The target is the flagellar protein FlgN from a Planctomycetota bacterium.

Target sequence: MKSERSLINHLEVCVEEDLASQRRLVQLIAQQEAAIVDNDTGALSAATEALEAELRQAPTRSGNRERVLRGLARAWRIHRDSITLASAAERAAEGGERISELRQDLRGATAEVARATRRLAALATMHRNVVREVIDALLGDETSSPVLSAGTLVNAEA

Starting binder sequence: MIEKLKKFDKLAEEIINFSKFFTNPDNLEKFNKELYDLYGFYFEIFDELDKDGKKLFKKLYKKKLKKYYGEEE

Predicted complex (target, then binder):
């Protein structure tokens, strides 16, 4: 049976891995933004694939963390439904302060991912508006004619 | 081009709506796939514009991009 300290050390590693993953997601989203702005389809594809690969690893990390938390629940003789990262940090004889620090860092990194995602959505809004304005200008009322109908005519002028 | 414009605009609408409720990236995988598809249509639309359309696009894009990054500073 693993000691409490061993399980707490393992929990620290699990949270550190989650934190690193969130920070990698922020970096990958930034790479997507740069690729979009630079019209670099290869870079966008690569960043998108890397992001998908990172997200596929999350269930395994979550499973490992839950296994460690169940081990702690057994060691403390409490119900497994009563244990969280926060309650484990409070109960730990040693290492609880480090777990609490990592938990706070993880909350911050998760918020950074959300903010990066919203920034990408704002960028997409800008691109939607550029496309709409270009198409409206090419089909403008003052230059409208039967020949200037739908997108086929726009392409024919290329 | 009309079909691509419709698909592009629908994806943009979905992404914008997703961001309104996105305080934590629970469905980041779906967002990522939709974003990639959106920009696939975006690049195709640009490529299909004639020379005058491309010039206008670049002009407007520079202006809006400056505003986008300028407002973030």
């Amino acid at each position: 049976m693993k000691s409490e300290r061993s399980l707490i050390n393992h929990l620290e590693v699990c949270v550190e891995e989650d934190l690193a993953s969130q920070r990698r997601l922020v970096q990958l989203i930034a790479q997507q933004e740069a690729a979009i702005v630079d019209n670099d389809t290869g870079a966008l594809s690569a960043a998108t694939e890397a992001l998908e690969a990172e997200l596929r690893q999350a269930p395994t990390r979550s499973g490992n963390r839950e296994r460690v938390l169940r081990g702690l629940a057994r060691a403390w003789r409490i119900h497994r439904d009563s244990i969280t990262l926060a309650s484990a940090a409070e109960r730990a004889a040693e290492g609880g302060e480090r777990i609490s620090e990592l938990r706070q860092d993880l909350r911050g990194a998760t918020a950074e991912v959300a903010r990066a995602t919203r920034r990408l959505a704002a960028l997409a809004t800008m691109h939607r508006n550029v496309v709409r304005e270009v198409i409206d200008a090419l089909l403008g009322d003052e230059t409208s004619s039967p020949v200037l109908s739908a997108g086929t005519l726009v392409n024919a002028e290329a | 081009m009309i079909e691509k414009l419709k698909k592009f605009d629908k994806l943009a609408e979905e992404i914008i709506n997703f961001s309104k409720f996105f305080t934590n990236p629970d469905n980041l995988e779906k967002f990522n796939k939709e974003l990639y598809d959106l920009y696939g249509f975006y690049f195709e639309i640009f490529d299909e514009l004639d020379k005058d359309g491309k010039k206008l696009f670049k002009k407007l894009y520079k202006k809006k991009l400056k505003k986008y990054y300028g407002e973030e500073e």

All structures and outcomes described here were predicted by computation, and none was measured.

The first round made the changes L38I/F43S, and this variant was predicted to bind much less strongly than the starting design. In the binder's second helix, L38 had rested against target A124, and F43 against target N39, T41 and L44. The variant could not be placed on the target with any confidence, so its contacts were unknown. Replacing a large ring with a small hydroxyl group may have left that patch uncovered, although the branched isoleucine could also have contributed. The starting design remained the parent sequence.

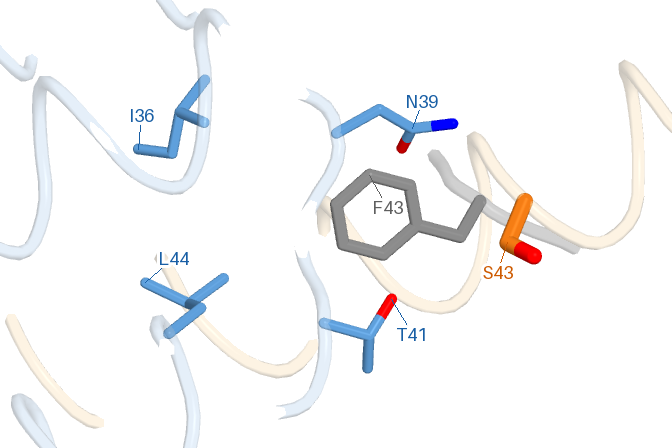
The F43S change near target I36, N39, T41 and L44, with the old side chain in gray, the new one in orange and target residues in blue. Throughout, dashed lines are the polar contacts of just the one model drawn; the text counts only contacts that most of the models share.

The F8Y/L35F variant was predicted to be a weaker binder than the parent sequence. In the first helix, Y8 kept the phenylalanine's contacts with target R128 and V131 and added hydrogen bonds to the target backbone at H127 and R128. In the second, F35 stayed on target L120 and also reached I36. However, binder I15, Y39 and Y42 lost interactions, suggesting that the larger side chains had disturbed the fit nearby.

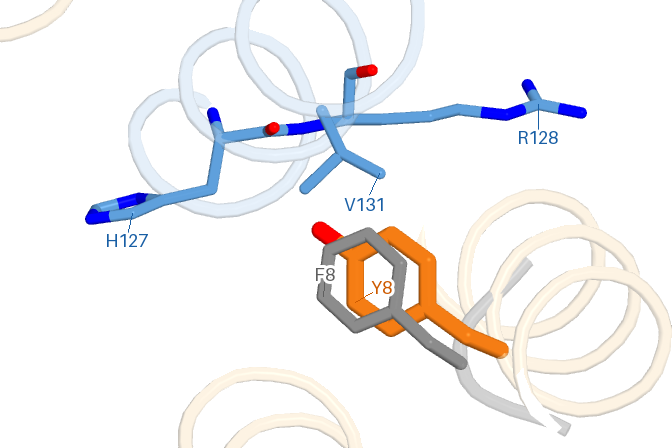
The F8Y change beside target H127, R128 and V131.

When it came to P25I/K64H, predicted binding to the target got better. Binder P25, in the second helix, had lain against target V113, whereas isoleucine only grazed Q22. In the third helix, H64 kept the lysine's contacts with target M126, N129 and V130, and replaced its salt bridge to E133 with a hydrogen bond and close packing. A compact polar ring plausibly suited this partly greasy, partly charged surface, though the round did not separate the two changes. Both were carried into the new parent sequence.

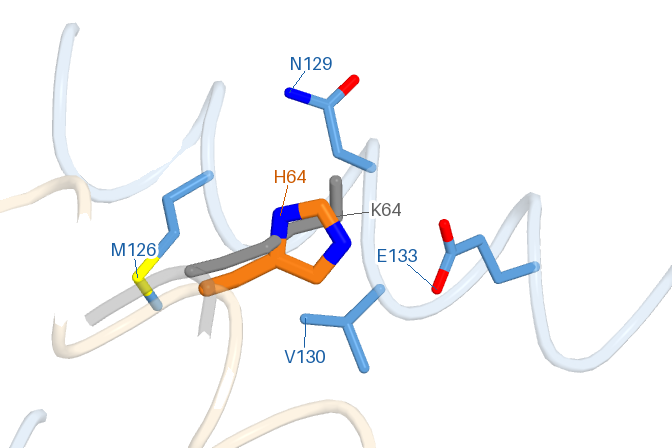
The K64H change among target M126, N129, V130 and E133.

Variant F43L/H64S gave a predicted loss of affinity. Binder L43 only brushed target N39 and T41 and no longer reached L44. Binder S64 retained target M126 but gave up N129, V130 and E133, while binder Y39 came away from target H127. Both new side chains were probably too small to cover their sites.

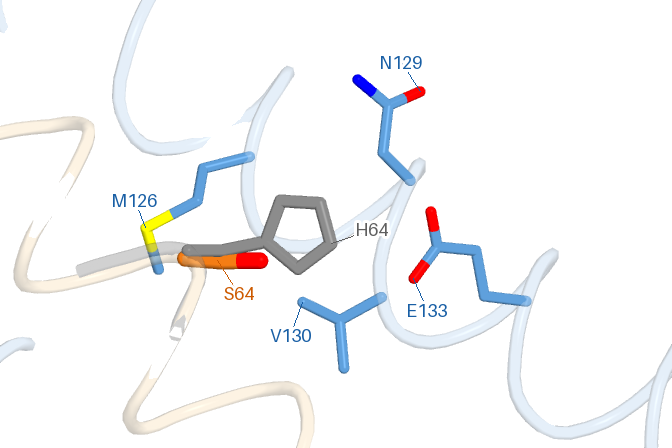
The H64S change with target M126, N129, V130 and E133.

The D9N/A12V variant was expected to bind about as strongly as the parent sequence. In the first helix, D9 had formed salt bridges with target R128 and R132, while neutral asparagine made only faint contact with R128. Binder V12 stayed against target R128 and extended to A124. Either the added packing offset the lost charge pairing, or those salt bridges were worth little. The parent sequence was retained.

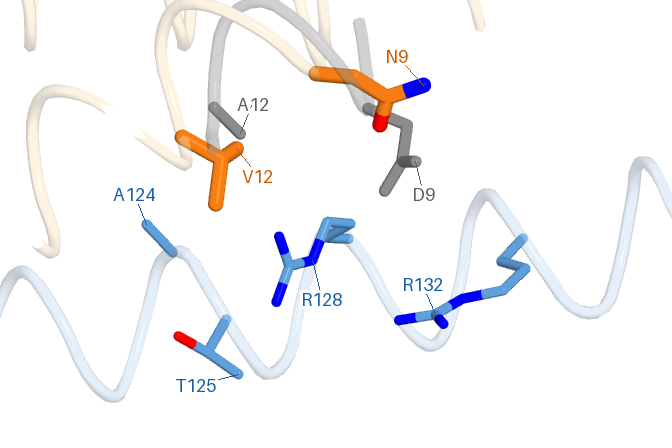
The D9N and A12V changes near target A124, T125, R128 and R132.

The N32K/L60H variant was predicted to be a far weaker binder than the parent sequence. In the second helix, N32 had hydrogen-bonded to target Q32 and touched L51. Lysine abandoned that bond, stretched along target T48, L51 and L55, and formed a salt bridge with E52. In the third helix, H60 gained a hydrogen bond to target E133 but lost the leucine's contact with V134. The new polar interactions apparently could not make up for those they displaced.

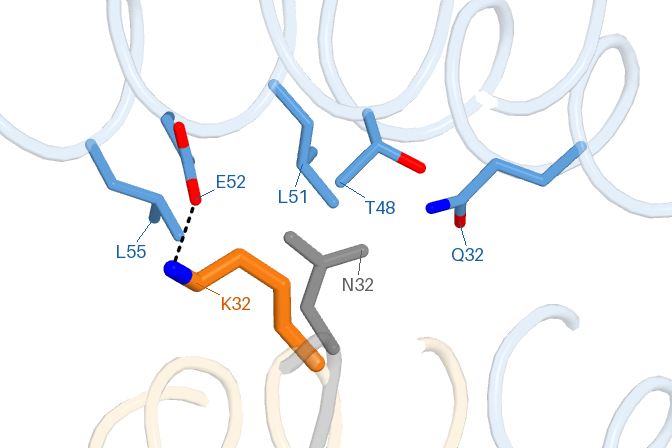
The N32K change among target Q32, T48, L51, E52 and L55.

With F8L/I25R, modelled binding to the target got much worse. Binder F8 had covered target H127 and V131 in the parent sequence, but leucine reached only V131. Binder R25 found no lasting partner, though the isoleucine had itself been only loosely engaged. The missing ring was a plausible cause, but an effect of the added positive charge could not be excluded.

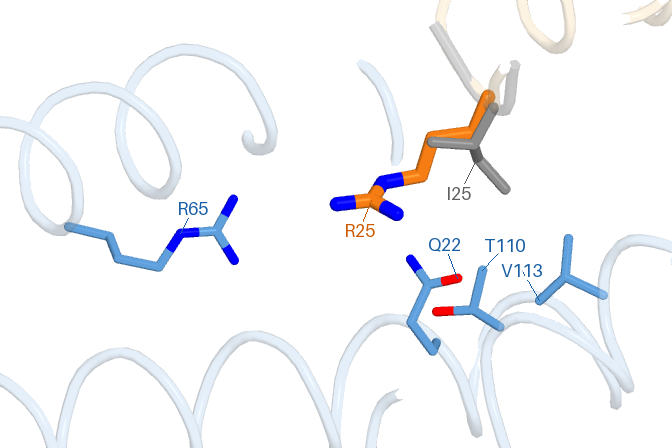
The I25R change with target Q22, R65, T110 and V113.

Variant Y39E/Y68F brought a large predicted loss of affinity. In the second helix, Y39 had lain against target I36 and H127, hydrogen-bonding to H127 and the backbone of A124. Glutamate kept the bond to H127 but lost the other, and placed a charge beside hydrophobic target I36 and L44. In the third helix, F68 still contacted target A122, L123 and M126, but lacked the tyrosine's hydrogen bonds to E33 and the R119 backbone. Both sites seemed to suit a ring with a polar tip.

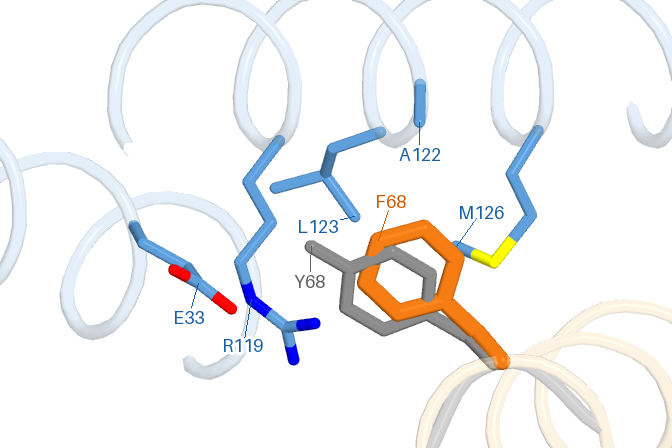
The Y68F change among target E33, R119, A122, L123 and M126.

The D9N/L28W variant was predicted to bind much less strongly. Binder N9 again lost the salt bridges to target R128 and R132. In the second helix, W28 kept the leucine's contact with target L55 and added I29 and L51. Because D9N had been tolerated alongside A12V, suspicion fell on the tryptophan, which may have been too bulky despite its added contacts.

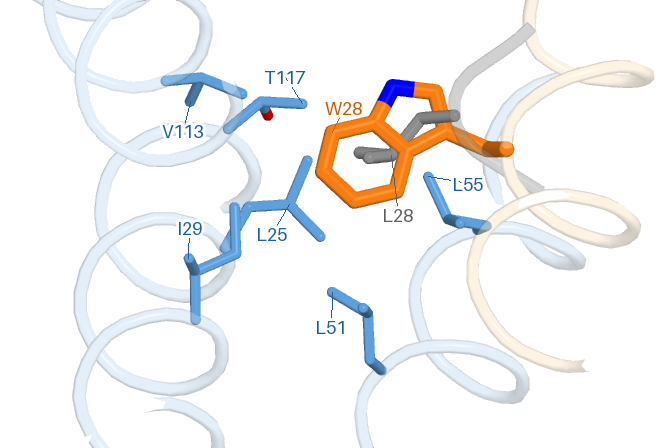
The L28W change near target L25, I29, L51, L55, V113 and T117.

The E13W/H64L variant was computed to be a much weaker binder than the parent sequence. Binder W13 lay against target R128, as the glutamate had. Binder L64 held on to target M126 and V130 but lost N129 and the hydrogen bond to E133, and binder Y61, L65 and Y68 also shed contacts. Together with the serine variant, this suggested that position 64 needed both reach and a polar group.

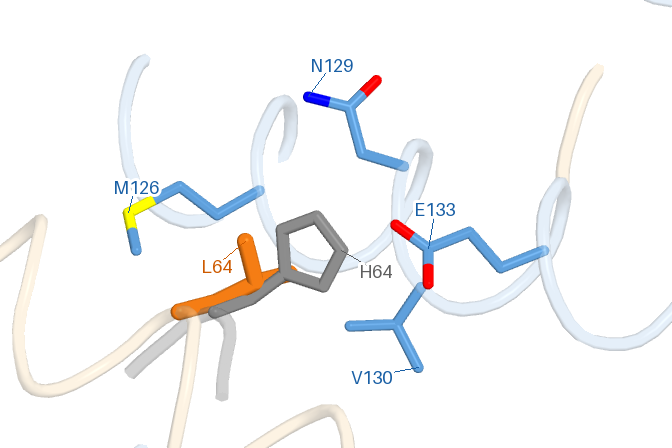
The H64L change beside target M126, N129, V130 and E133.

As for E13L/I25P, predicted binding stayed about where it was, and the parent sequence was kept. Binder L13 took over the glutamate's contact with target R128. The restored proline made no persistent contact, where isoleucine had only skimmed target Q22. This hinted that the earlier gain from P25I/K64H owed more to the histidine, although the accompanying E13L left that uncertain.

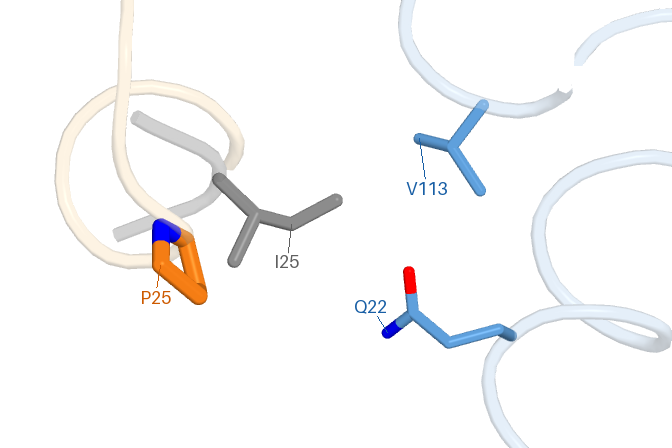
The I25P change near target Q22 and V113.

Variant F22A/L60I produced a predicted gain in affinity. Binder F22, in the loop after the first helix, had no stable contact in the parent sequence, and alanine just brushed target T117. Binder I60 kept the leucine's contacts with target E133 and V134 and added V130, while nearby binder L56 picked up target A137. The branched side chain may have fitted the valines more closely, though removing an idle ring could also have helped. This variant became the parent sequence.

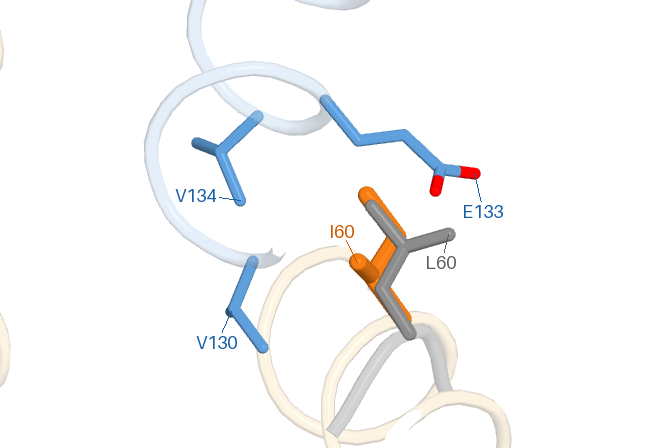
The L60I change against target V130, E133 and V134.

The E13D/F57L variant was expected to bind about as strongly as this new parent sequence, and was not carried forward. Binder D13 formed salt bridges with target R128 and R132, where glutamate had simply leaned on R128, but binder D9 lost its own bonds to R128. The charge pairing thus seemed largely to have moved along the helix. In the third helix, L57 kept target V134 and released V130 at little apparent cost.

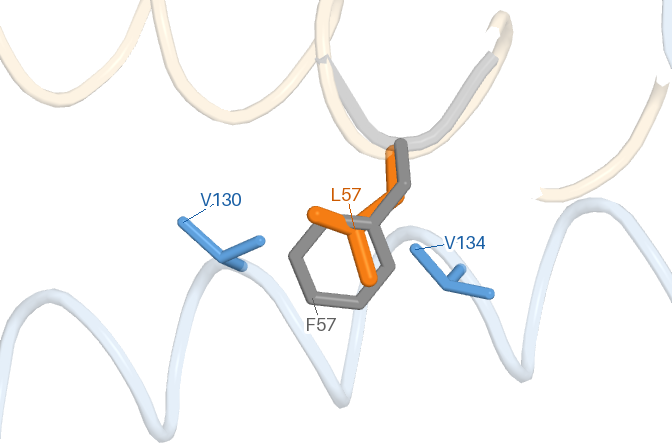
The F57L change beside target V130 and V134.

The A12V/L65Y variant was predicted to be a weaker binder than the parent sequence. Binder V12 touched target R128, as alanine had. In the third helix, L65 had spanned target V37 and M126, but tyrosine contacted only V37. Binder I2 also left target L138 and L139, and binder L5 left V131. A poorly fitting tyrosine, a shifted first helix, or both could have been responsible.

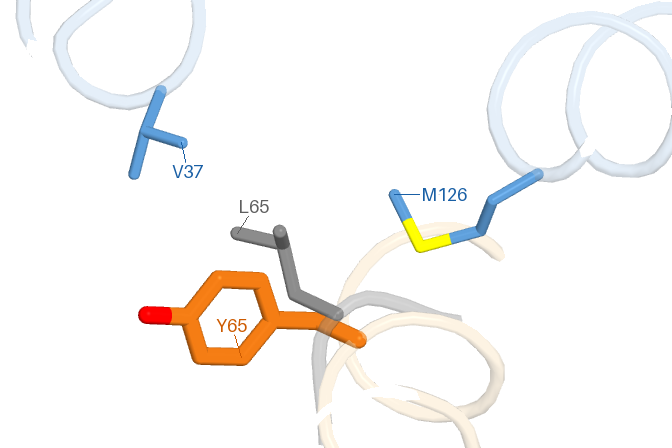
The L65Y change with target V37 and M126.

When it came to A12V/E13L, expected binding got worse. Binder V12 added target A124 to its contact with R128, while L13 no longer held R128. Binder D9 lost its backbone hydrogen bond with target R128, and binder I2 again came off target L138. Each change had been tolerated in another pairing on an earlier parent sequence, so their effects appeared to depend on context.

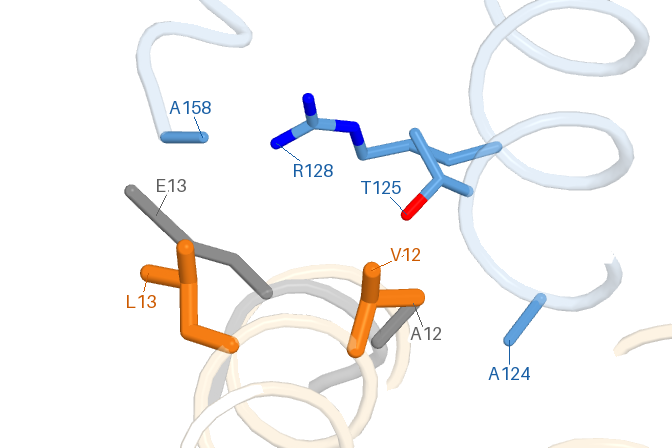
The A12V and E13L changes near target A124, T125, R128 and A158.

Variant Y42F/Y69F left predicted affinity about level, and the parent sequence stood. Binder F42, in the second helix, still lay against target H127, and binder F69, in the third, against target V37. Neither tyrosine had been hydrogen-bonding to the target in the parent sequence, which probably explained why their hydroxyl groups were dispensable.

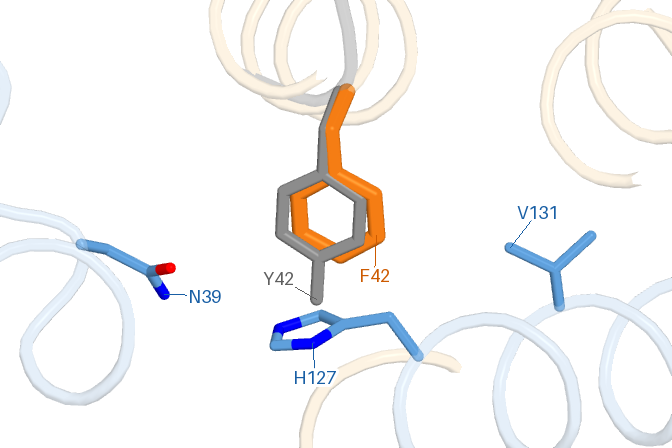
The Y42F change near target N39, H127 and V131.

The I16T/I60R variant was predicted to bind less strongly. In the first helix, I16 had covered target A124, T125 and R128, whereas threonine offered only a hydrogen bond to T125. Binder R60 formed a salt bridge with target E133 and kept V134, but lost V130. As with histidine at position 60, trading hydrophobic coverage for a polar interaction seemed unprofitable, though neither substitution was tested alone.

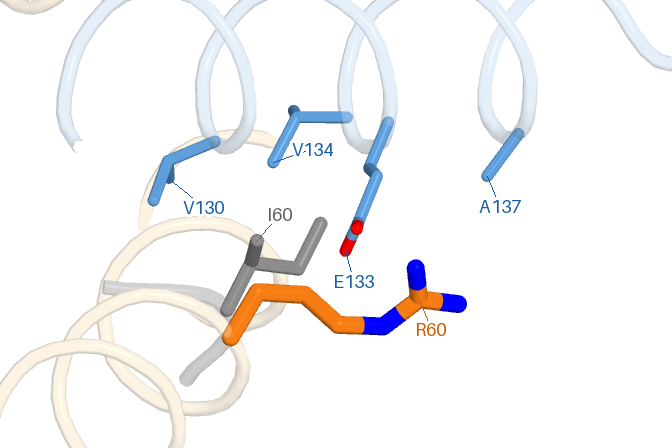
The I60R change among target V130, E133, V134 and A137.

The L56M/F57A variant was predicted to be essentially no different from the parent sequence in binding, and was not adopted. Binder A57 lost the ring's contact with target V130 and scarcely reached V134. Next to it, M56 spread over target V134, A137 and L138, where leucine had touched only A137. The flexible methionine may have compensated for the missing ring.

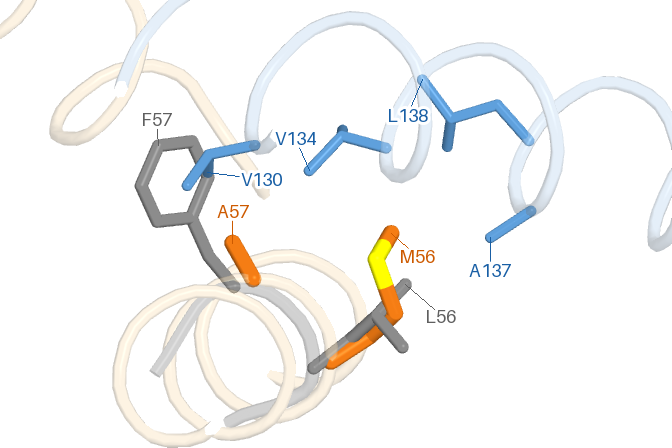
The L56M and F57A changes with target V130, V134, A137 and L138.

The best design overall was the starting binder with F22A/P25I/L60I/K64H. It had a confidently modelled interface and was predicted to bind better than the start.

Final binder sequence: MIEKLKKFDKLAEEIINFSKFATNIDNLEKFNKELYDLYGFYFEIFDELDKDGKKLFKKIYKKHLKKYYGEEE

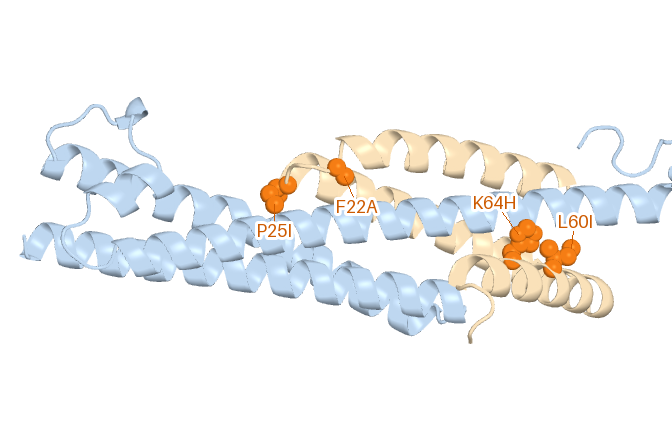
The whole final complex, with the target in pale blue, the binder in pale orange and the side chains that differ from the start as orange spheres.

Since every round paired two changes, preferences at single positions remained inferences. The predictions favored aromatic side chains at the core of the interface: binder F8 on target H127 and V131, binder F43 on target N39, T41 and L44, and binder Y39 and Y68, hydrogen-bonding to target H127 and E33 respectively. Around these, they favored medium-sized hydrophobic residues, with binder I16 on target A124 and T125, binder L28 on target L55, binder L65 on target V37 and M126, and binder I60 on target V130 and V134. Compact polar groups suited binder position 32, where asparagine met target Q32, and position 64, where histidine covered target M126 and V130 while bonding to E133.

The predictions were more forgiving at binder positions 22 and 57 and about the hydroxyl groups at 42 and 69, while changes at 9, 12, 13 and 25 varied with their context. They went against variants that shrank the core rings, added bulk at binder positions 8, 28, 35 or 65, removed the polar group at 64, or exchanged hydrophobic packing at 16 and 60 for a hydrogen bond or salt bridge.